Side-chain substitutions in a nanobody directed at Nostoc linckia adenylate kinase

The site on adenylate kinase from Nostoc linckia posed a problem of mixed chemistry. Along a helix and the short tail that ends the chain, acidic side chains and exposed backbone lay beside leucines and phenylalanines, so a binder had to cover oily surface without stranding the polar groups next to it. Every structure and every judgement of binding described here was predicted by computation, and none was measured.

The target sequence, possibly a single domain of the enzyme, was: MRIILLSDSNSIKNVQGKKLAEFYTTSYYDWQFLDDPAVVEAAKDILLKPSWIIDSFPRNLSQCRMITEFDFAIYLKLNQESGKLKEVLQYFQQQNRLTTLNASIETETLFGEILDAILPF

The starting nanobody (VHH) was: QVQLQESGGGLVQAGGSLRLSCAASGTTFSSLRFGWYRQAPGKERELVAGIKINGNTKYADSVKSRFTISRDNAKNTVYLQMNSLKPEDTAVYYCAAINVYDREKEYWGQGTQVTVSS

Structure prediction before any mutation:
């Protein structure tokens, strides 16, 4: 299970990333404090693993192209969008591989909606 | 244990309408995602319509715009409104559910027969 978490809120990604990592028995990588060269270096080996949950990567198109295999890109959308994620969101949306959820809801309800989004019919 | 009970099937003339109901019991309804499936004789069971815990829906192309899935959390019931019915819609219709927090089991109703005459 390889999940890309996208949101303007670092706290929402952190809470949901930790809950997902526990549920799927995998690792959550929160790279919010790494600059671009450091996050690219950190990601190289992690992206090759069969299971991961990543946060604060990708940040631009060059970094998007580093991700050759993933299962879900999940955008936890707030009412006020900063625009910082626009390029990354368009990259996944154009491939019909972006899942967008309303993140202005209760924590456990949002977690259930994430799990439901991953569950195939 | 989750139990699902379908109702509302029957015989209808082509162009007619039916509303199927699926009553759920035995767990928290708001944790269940639902699907309506159908199976005609000699064919594989196919998804007709699905509804997520947040209310988002999905439809098979063959029923798009004619069928509507909905859920009523207060009544613990999922509906399938079937309009403009065709003979090709003749099948046994099944309600299925999964608890999104406990995904080891799929739950299935007994099925209800829908027969559309020309």
């Amino acid at each position: 299970m390889r999940i890309i978490l996208l949101s303007d809120s670092n706290s929402i990604k952190n809470v949901q990333g930790k809950k997902l990592a526990e549920f799927y028995t995998t690792s959550y990588y929160d790279w919010q404090f790494l600059d671009d060269p450091a996050v690219v270096e950190a990601a190289k080996d992690i992206l090759l693993k069969p299971s991961w949950i990543i946060d604060s990567f990708p940040r631009n198109l060059s970094q998007c192209r580093m991700i050759t295999e993933f299962d879900f890109a999940i955008y936890l959308k707030l009412n006020q969008e900063s625009g910082k994620l626009k390029e990354v969101l368009q990259y996944f949306q154009q491939q019909n591989r972006l899942t967008t959820l309303n993140a202005s809801i209760e924590t456990e309800t949002l977690f259930g909606e994430i799990l439901d989004a991953i569950l195939p019919f | 244990q989750v139990q699902l009970q379908e109702s509302g099937g029957g015989l209808v003339q082509a162009g007619g309408s039916l509303r199927l109901s699926c009553a759920a019991s035995g767990t928290t309804f708001s944790s269940l995602r639902f699907g309506w499936y159908r199976q005609a004789p000699g064919k594989e069971r196919e998804l007709v319509a699905g509804i997520k815990i947040n209310g988002n829906t999905k439809y098979a192309d063959s029923v798009k715009s004619r069928f509507t899935i909905s859920r009523d959390n207060a009544k613990n019931t999922v509906y399938l409104q079937m309009n403009s019915l065709k003979p090709e819609d003749t099948a046994v219709y099944y309600c299925a559910a999964i608890n999104v927090y406990d995904r080891e089991k799929e739950y299935w109703g007994q099925g209800t027969q829908v027969t559309v005459s020309s």

Residues were numbered sequentially along each chain, not by an antibody scheme. Each candidate was made from, and compared with, the working design, meaning the best one up to that point.

The first candidate changed Ile98 to Phe in the binder's CDR3, where the isoleucine had rested against target Leu119. On a quick pass, the substitution seemed to hurt predicted binding badly. No reliable complex emerged, so there were no contacts to inspect, although the larger ring may not have fitted. Ile98 was kept.

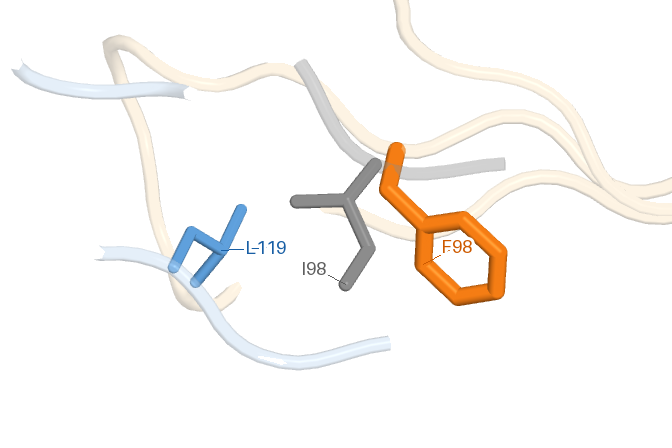
Ile98 to Phe is shown beside target Leu119, with the old side chain gray, the new one orange and target residues blue, as in all close-ups. Throughout, dashed lines are the polar contacts of just the one model drawn; some don't hold up in repeat predictions, and the text doesn't count them.

The next candidate combined Gly50 to Gln in CDR2 with Tyr101 to Thr in CDR3. The glycine had only grazed target Phe121, while the tyrosine had covered target Phe111, Gly112 and Leu115 and hydrogen-bonded to the Glu108 backbone. The model estimated that the pair diminished binding, and it was dropped. Gln50 now lay against Phe121, but Thr101 merely brushed target Phe23 and Leu115. Loss of the ring was a plausible cause, though neither substitution was tested alone.

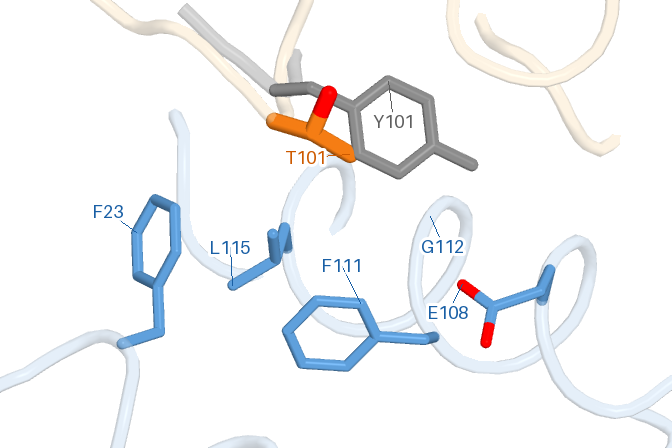
Tyr101 to Thr is shown with target Phe23, Glu108, Phe111, Gly112 and Leu115.

Arg33 to Ile altered a CDR1 residue that had formed a salt bridge with target Asp116, hydrogen-bonded to the backbone of Asp116, Leu119 and Pro120, and leaned on Phe121. It left the nanobody a far weaker predicted binder and was discarded. The complex could not be placed with confidence, probably because an isoleucine side chain offers neither charge nor hydrogen-bond donors.

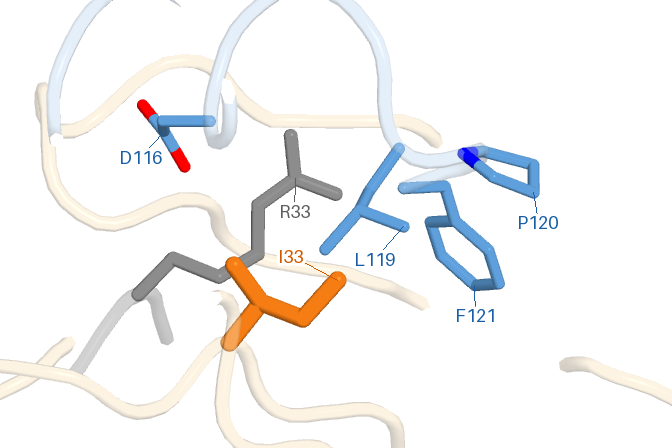
Arg33 to Ile is shown with target Asp116, Leu119, Pro120 and Phe121.

In CDR2, Asn54 to Arg replaced a residue that had touched target Glu113. At first reading, the prediction pointed to poorer binding, so Asn54 stayed. The arginine made a salt bridge with Glu113 and reached target Leu101, but binder Arg33 and framework Leu47 lost their packing against target Phe121, as did binder Ile53 against Gly112. The new ion pair apparently did not repay those losses.

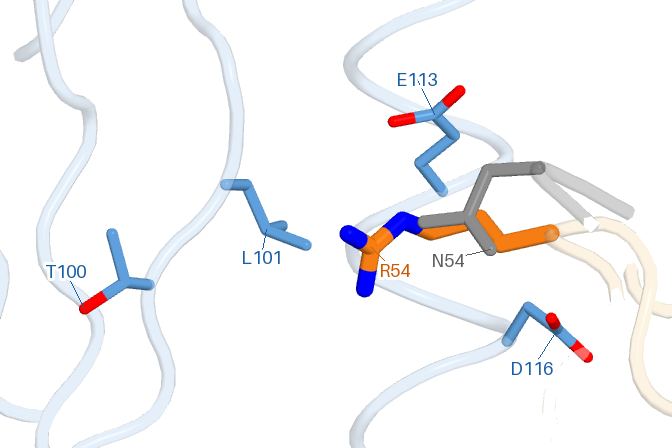
Asn54 to Arg is shown with target Leu101, Glu113 and Asp116.

Lys52 to Arg, also in CDR2, exchanged one basic residue for another where the lysine had lain against target Asp116 and Phe121. The model estimated that this boosted binding, and the candidate became the working design. Arg52 kept both contacts and added a salt bridge with Asp116 and hydrogen bonds to the Asp116 and Leu119 backbone. Binder Arg33 gave up its own bond to the Asp116 backbone, while binder Arg103 gained contact with target Phe23. The flat guanidinium group, with its several donors, probably engaged carboxylate and backbone together in a way that lysine could not.

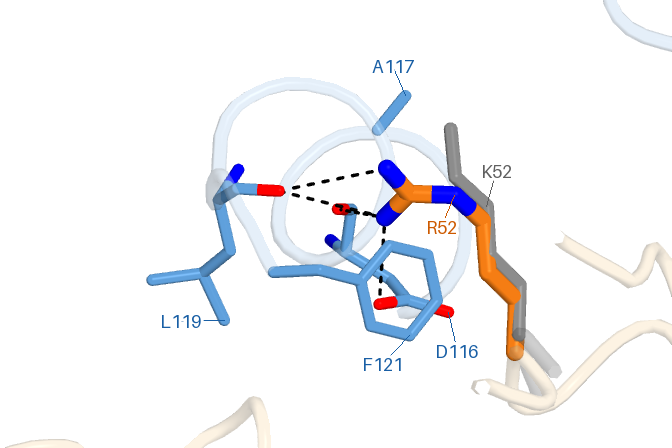
Lys52 to Arg is shown with target Asp116, Ala117, Leu119 and Phe121.

Arg33 to Val was then paired with Arg52 to Pro. Both arginines had contacted target Asp116 and Phe121 and bonded to the backbone of the tail. The pair left a much weaker binder in the model, with no dependable bound arrangement, and was set aside. Neither new side chain could donate hydrogen bonds, and proline may also have distorted CDR2.

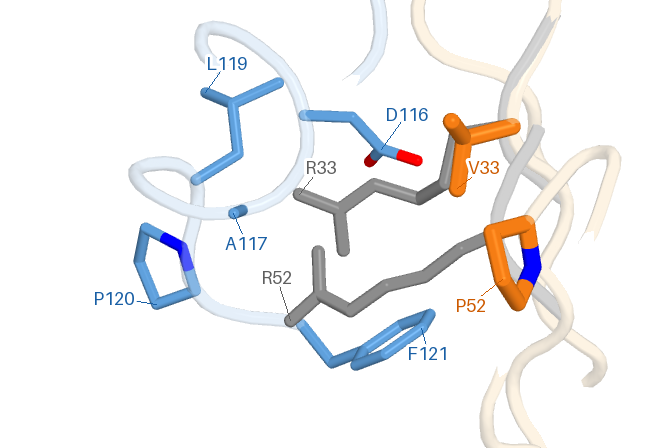
Arg33 to Val and Arg52 to Pro are laid onto the earlier design's pose, near target Asp116, Leu119, Pro120 and Phe121.

Ile53 to Leu reshaped a CDR2 side chain that had sat against target Gly112, Glu113 and Asp116. A quick computed pass suggested that it was about binding-neutral, and Ile53 was retained. Leucine lost the Glu113 contact, and binder Val100 slipped off Gly112, but the hydrogen bond from the backbone of residue 53 to Asp116 survived. The lost packing seemed to matter little.

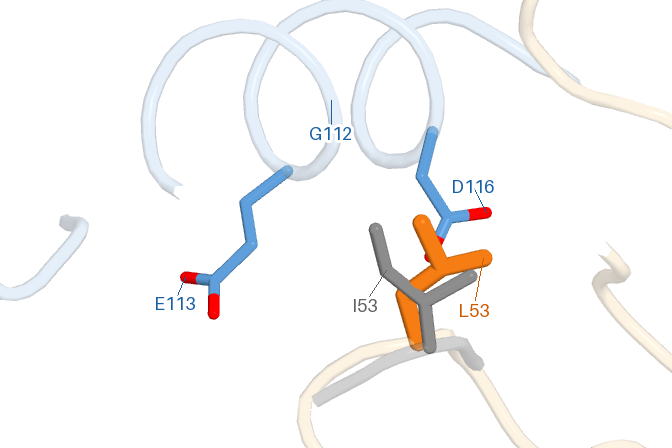
Ile53 to Leu is shown with target Gly112, Glu113 and Asp116.

Another candidate joined Arg52 to Lys with Ile53 to Arg, changing the salt-bridge partner of target Asp116 and its neighbour on the target helix. The model estimated that binding fell sharply, and neither was adopted. Lys52 lacked the arginine's salt bridge and hydrogen bonds. Arg53 bonded to the target Gly112 backbone, but it and binder Asn54 lost touch with Glu113. The return to lysine probably explained part of the decline, leaving the share of Arg53 uncertain.

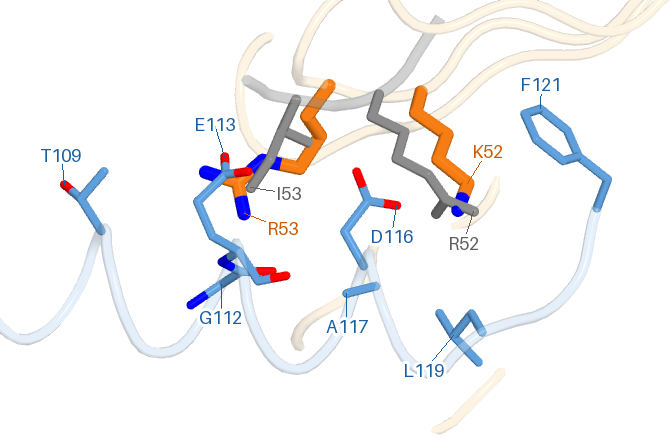
Arg52 to Lys and Ile53 to Arg are shown with target Gly112, Glu113, Asp116, Leu119 and Phe121.

In CDR3, Arg103 to Phe replaced a residue that had touched target Phe23 and Leu119 and hydrogen-bonded to Tyr24. It left a roughly equal predicted binder, so the working design was unchanged. Phenylalanine preserved both nonpolar contacts without the hydrogen bond, which suggested that packing mattered more here than charge.

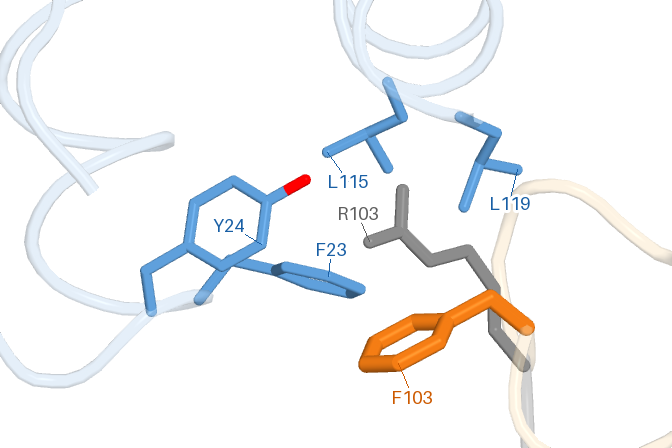
Arg103 to Phe is shown with target Phe23, Tyr24, Leu115 and Leu119.

Phe34 to Ser in CDR1 came together with Asp102 to Glu and Arg103 to Pro in CDR3. Phe34 had skimmed target Phe121, Asp102 had made no lasting target contact, and Arg103 had met Phe23, Tyr24 and Leu119. On a quick pass, the trio seemed to help predicted binding, and all three were carried forward. Pro103 held Phe23 and Leu119 without the Tyr24 bond, while Ser34 and Glu102 remained as peripheral as their predecessors. The contacts did not explain the gain. Proline may have stiffened the loop, but no single substitution could be credited.

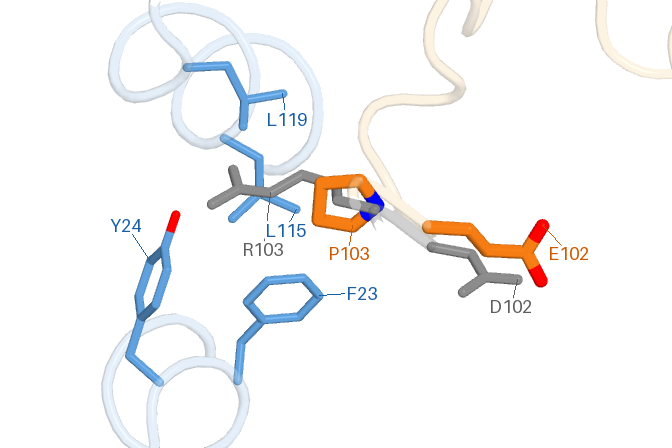
Arg103 to Pro and Asp102 to Glu are shown with target Phe23, Tyr24, Leu115 and Leu119.

Ile51 to Trp, Arg52 to Tyr and Lys58 to Trp brought aromatic rings into CDR2. Ile51 had brushed target Phe121, Lys58 had rested on it, and Arg52 had bonded to Asp116 and Leu119. The model estimated that the set greatly diminished binding, and it was not kept. Tyr52 lay against Asp116 and Phe121 without the polar bonds, Trp51 stayed marginal, and Trp58 found no stable contact. Added bulk apparently could not replace the arginine's bonds, although the three effects were not separable.

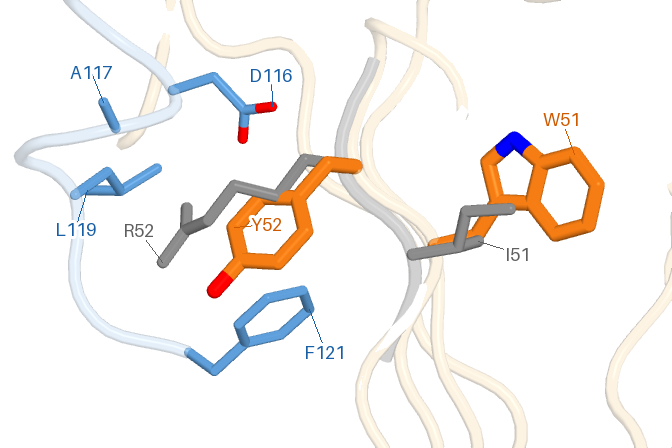
Arg52 to Tyr and Ile51 to Trp are shown with target Asp116, Ala117, Leu119 and Phe121.

Arg33 to Ile with Arg52 to His revisited the two binder residues that had held target Asp116 and the tail backbone. The combination left a far weaker predicted binder and was rejected. No trustworthy complex was obtained. Histidine, shorter and mostly neutral, presumably could not stand in for arginine, but Arg33 to Ile alone had already had a similar effect.

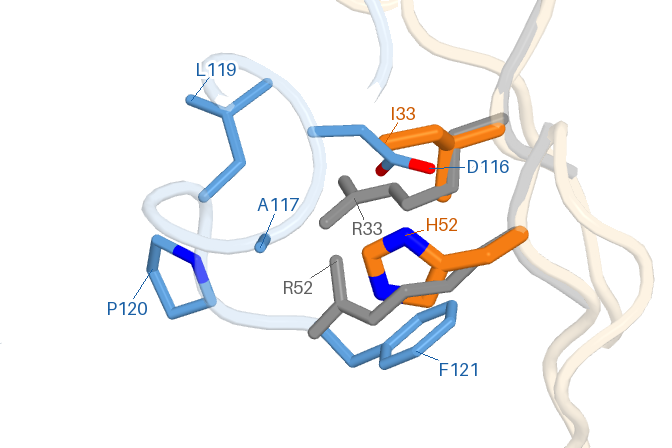
Arg33 to Ile and Arg52 to His are laid onto the earlier design's pose, near target Asp116, Leu119, Pro120 and Phe121.

Ser34 to Phe, a reversion, was combined with Tyr101 to Phe. The serine had scarcely reached target Phe121, and the tyrosine had covered Phe111, Gly112 and Leu115 while bonding to the Glu108 and Gly112 backbone. At first reading, the prediction pointed to better binding, and both entered the working design. Phe101 kept the packing without the hydrogen bonds, and Phe34 still only grazed Phe121. The hydroxyl thus appeared dispensable, perhaps because its bonds barely offset the cost of shedding water, but either substitution could have supplied the gain.

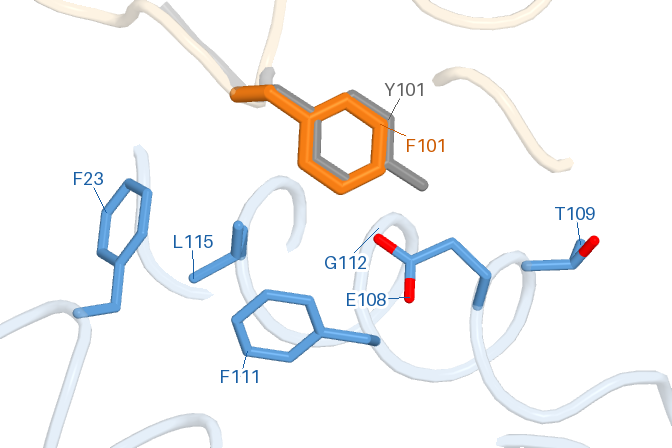
Tyr101 to Phe is shown with target Glu108, Phe111, Gly112 and Leu115.

Arg52 to Asn put a short, neutral amide where the arginine had paired with target Asp116, bonded to the backbone and touched Phe121. The model estimated a large loss of binding, so Arg52 remained. Asn52 only rested against Asp116, and binder Arg33 traded its packing on that residue for a hydrogen bond to its backbone. Polarity without reach or charge seemed insufficient here.

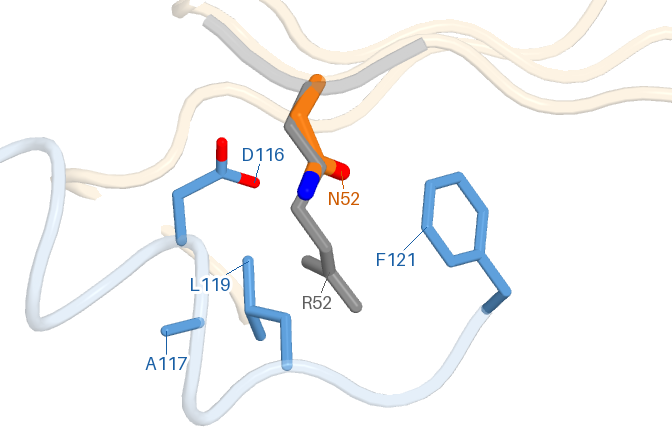
Arg52 to Asn is shown with target Asp116, Ala117, Leu119 and Phe121.

Asn54 to Lys was tried with Phe101 to His. The asparagine had touched target Glu113, and the phenylalanine had covered Phe111, Gly112 and Leu115. Together they left a much weaker modelled binder and were dropped. Lys54 additionally reached target Leu101, but His101 lost Gly112, and binder Arg52 lost its bond to the Asp116 backbone. A polar ring on a nonpolar patch and another long cation at position 54 may both have contributed.

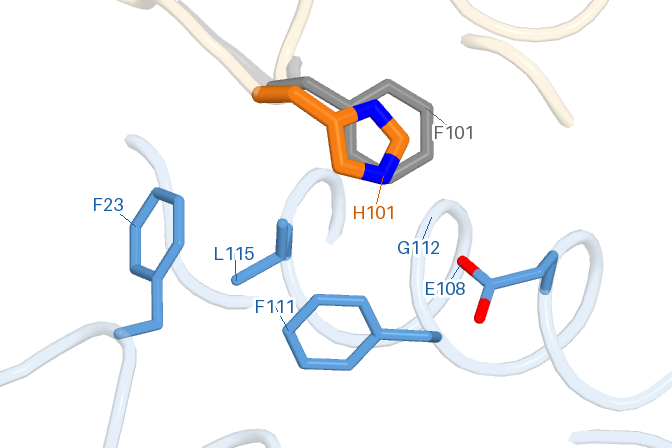
Phe101 to His is shown with target Phe111, Gly112 and Leu115.

Pro103 to Met placed a flexible chain where the proline had met target Phe23 and Leu119. On a quick pass, it seemed to hurt computed binding, and Pro103 was kept. Methionine held Phe23 but not Leu119. Since arginine, phenylalanine and proline had all reached Leu119, that loss was a likely cause, possibly along with a looser loop.

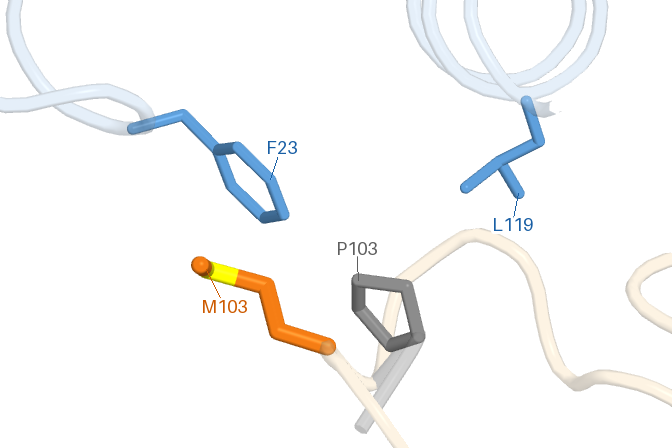
Pro103 to Met is shown with target Phe23 and Leu119.

The best design overall carried Lys52 to Arg, Tyr101 to Phe, Asp102 to Glu and Arg103 to Pro. It was predicted to bind far better than the starting nanobody, and its interface was modelled with confidence.

Its sequence was: QVQLQESGGGLVQAGGSLRLSCAASGTTFSSLRFGWYRQAPGKERELVAGIRINGNTKYADSVKSRFTISRDNAKNTVYLQMNSLKPEDTAVYYCAAINVFEPEKEYWGQGTQVTVSS

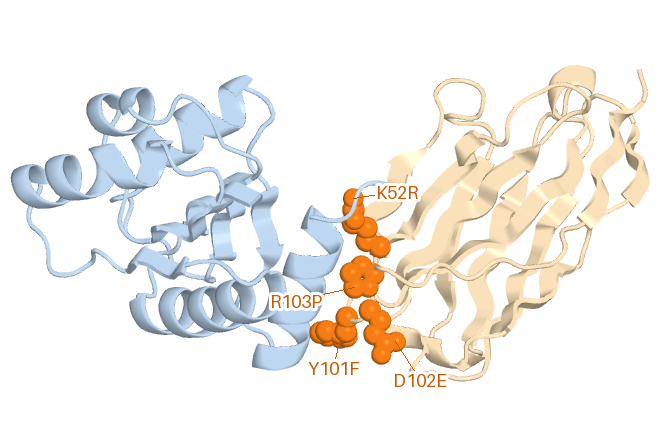
The whole final complex is shown with the target pale blue, the binder pale orange and the side chains that differ from the start as orange spheres.

Against this target, the predictions favored a pair of arginines flanked by nonpolar packing. Binder Arg33 and Arg52 carried the polar core, together engaging target Asp116 and the backbone of Leu119 and Pro120, while binder Leu47 and Lys58 lay against target Phe121. The helix was best covered by a nonpolar aromatic ring at binder position 101, alongside Val100 and either isoleucine or leucine at 53. Position 103 called for a side chain touching both target Phe23 and Leu119, as proline did, and needed no charge. The predictions disfavored replacing either core arginine, placing phenylalanine at 98 or methionine at 103, and pursuing target Glu113 with a long cation at 54. Less certainly, since they appeared only in combinations, they also argued against arginine at 53, threonine or histidine at 101, and tryptophans at 51 and 58.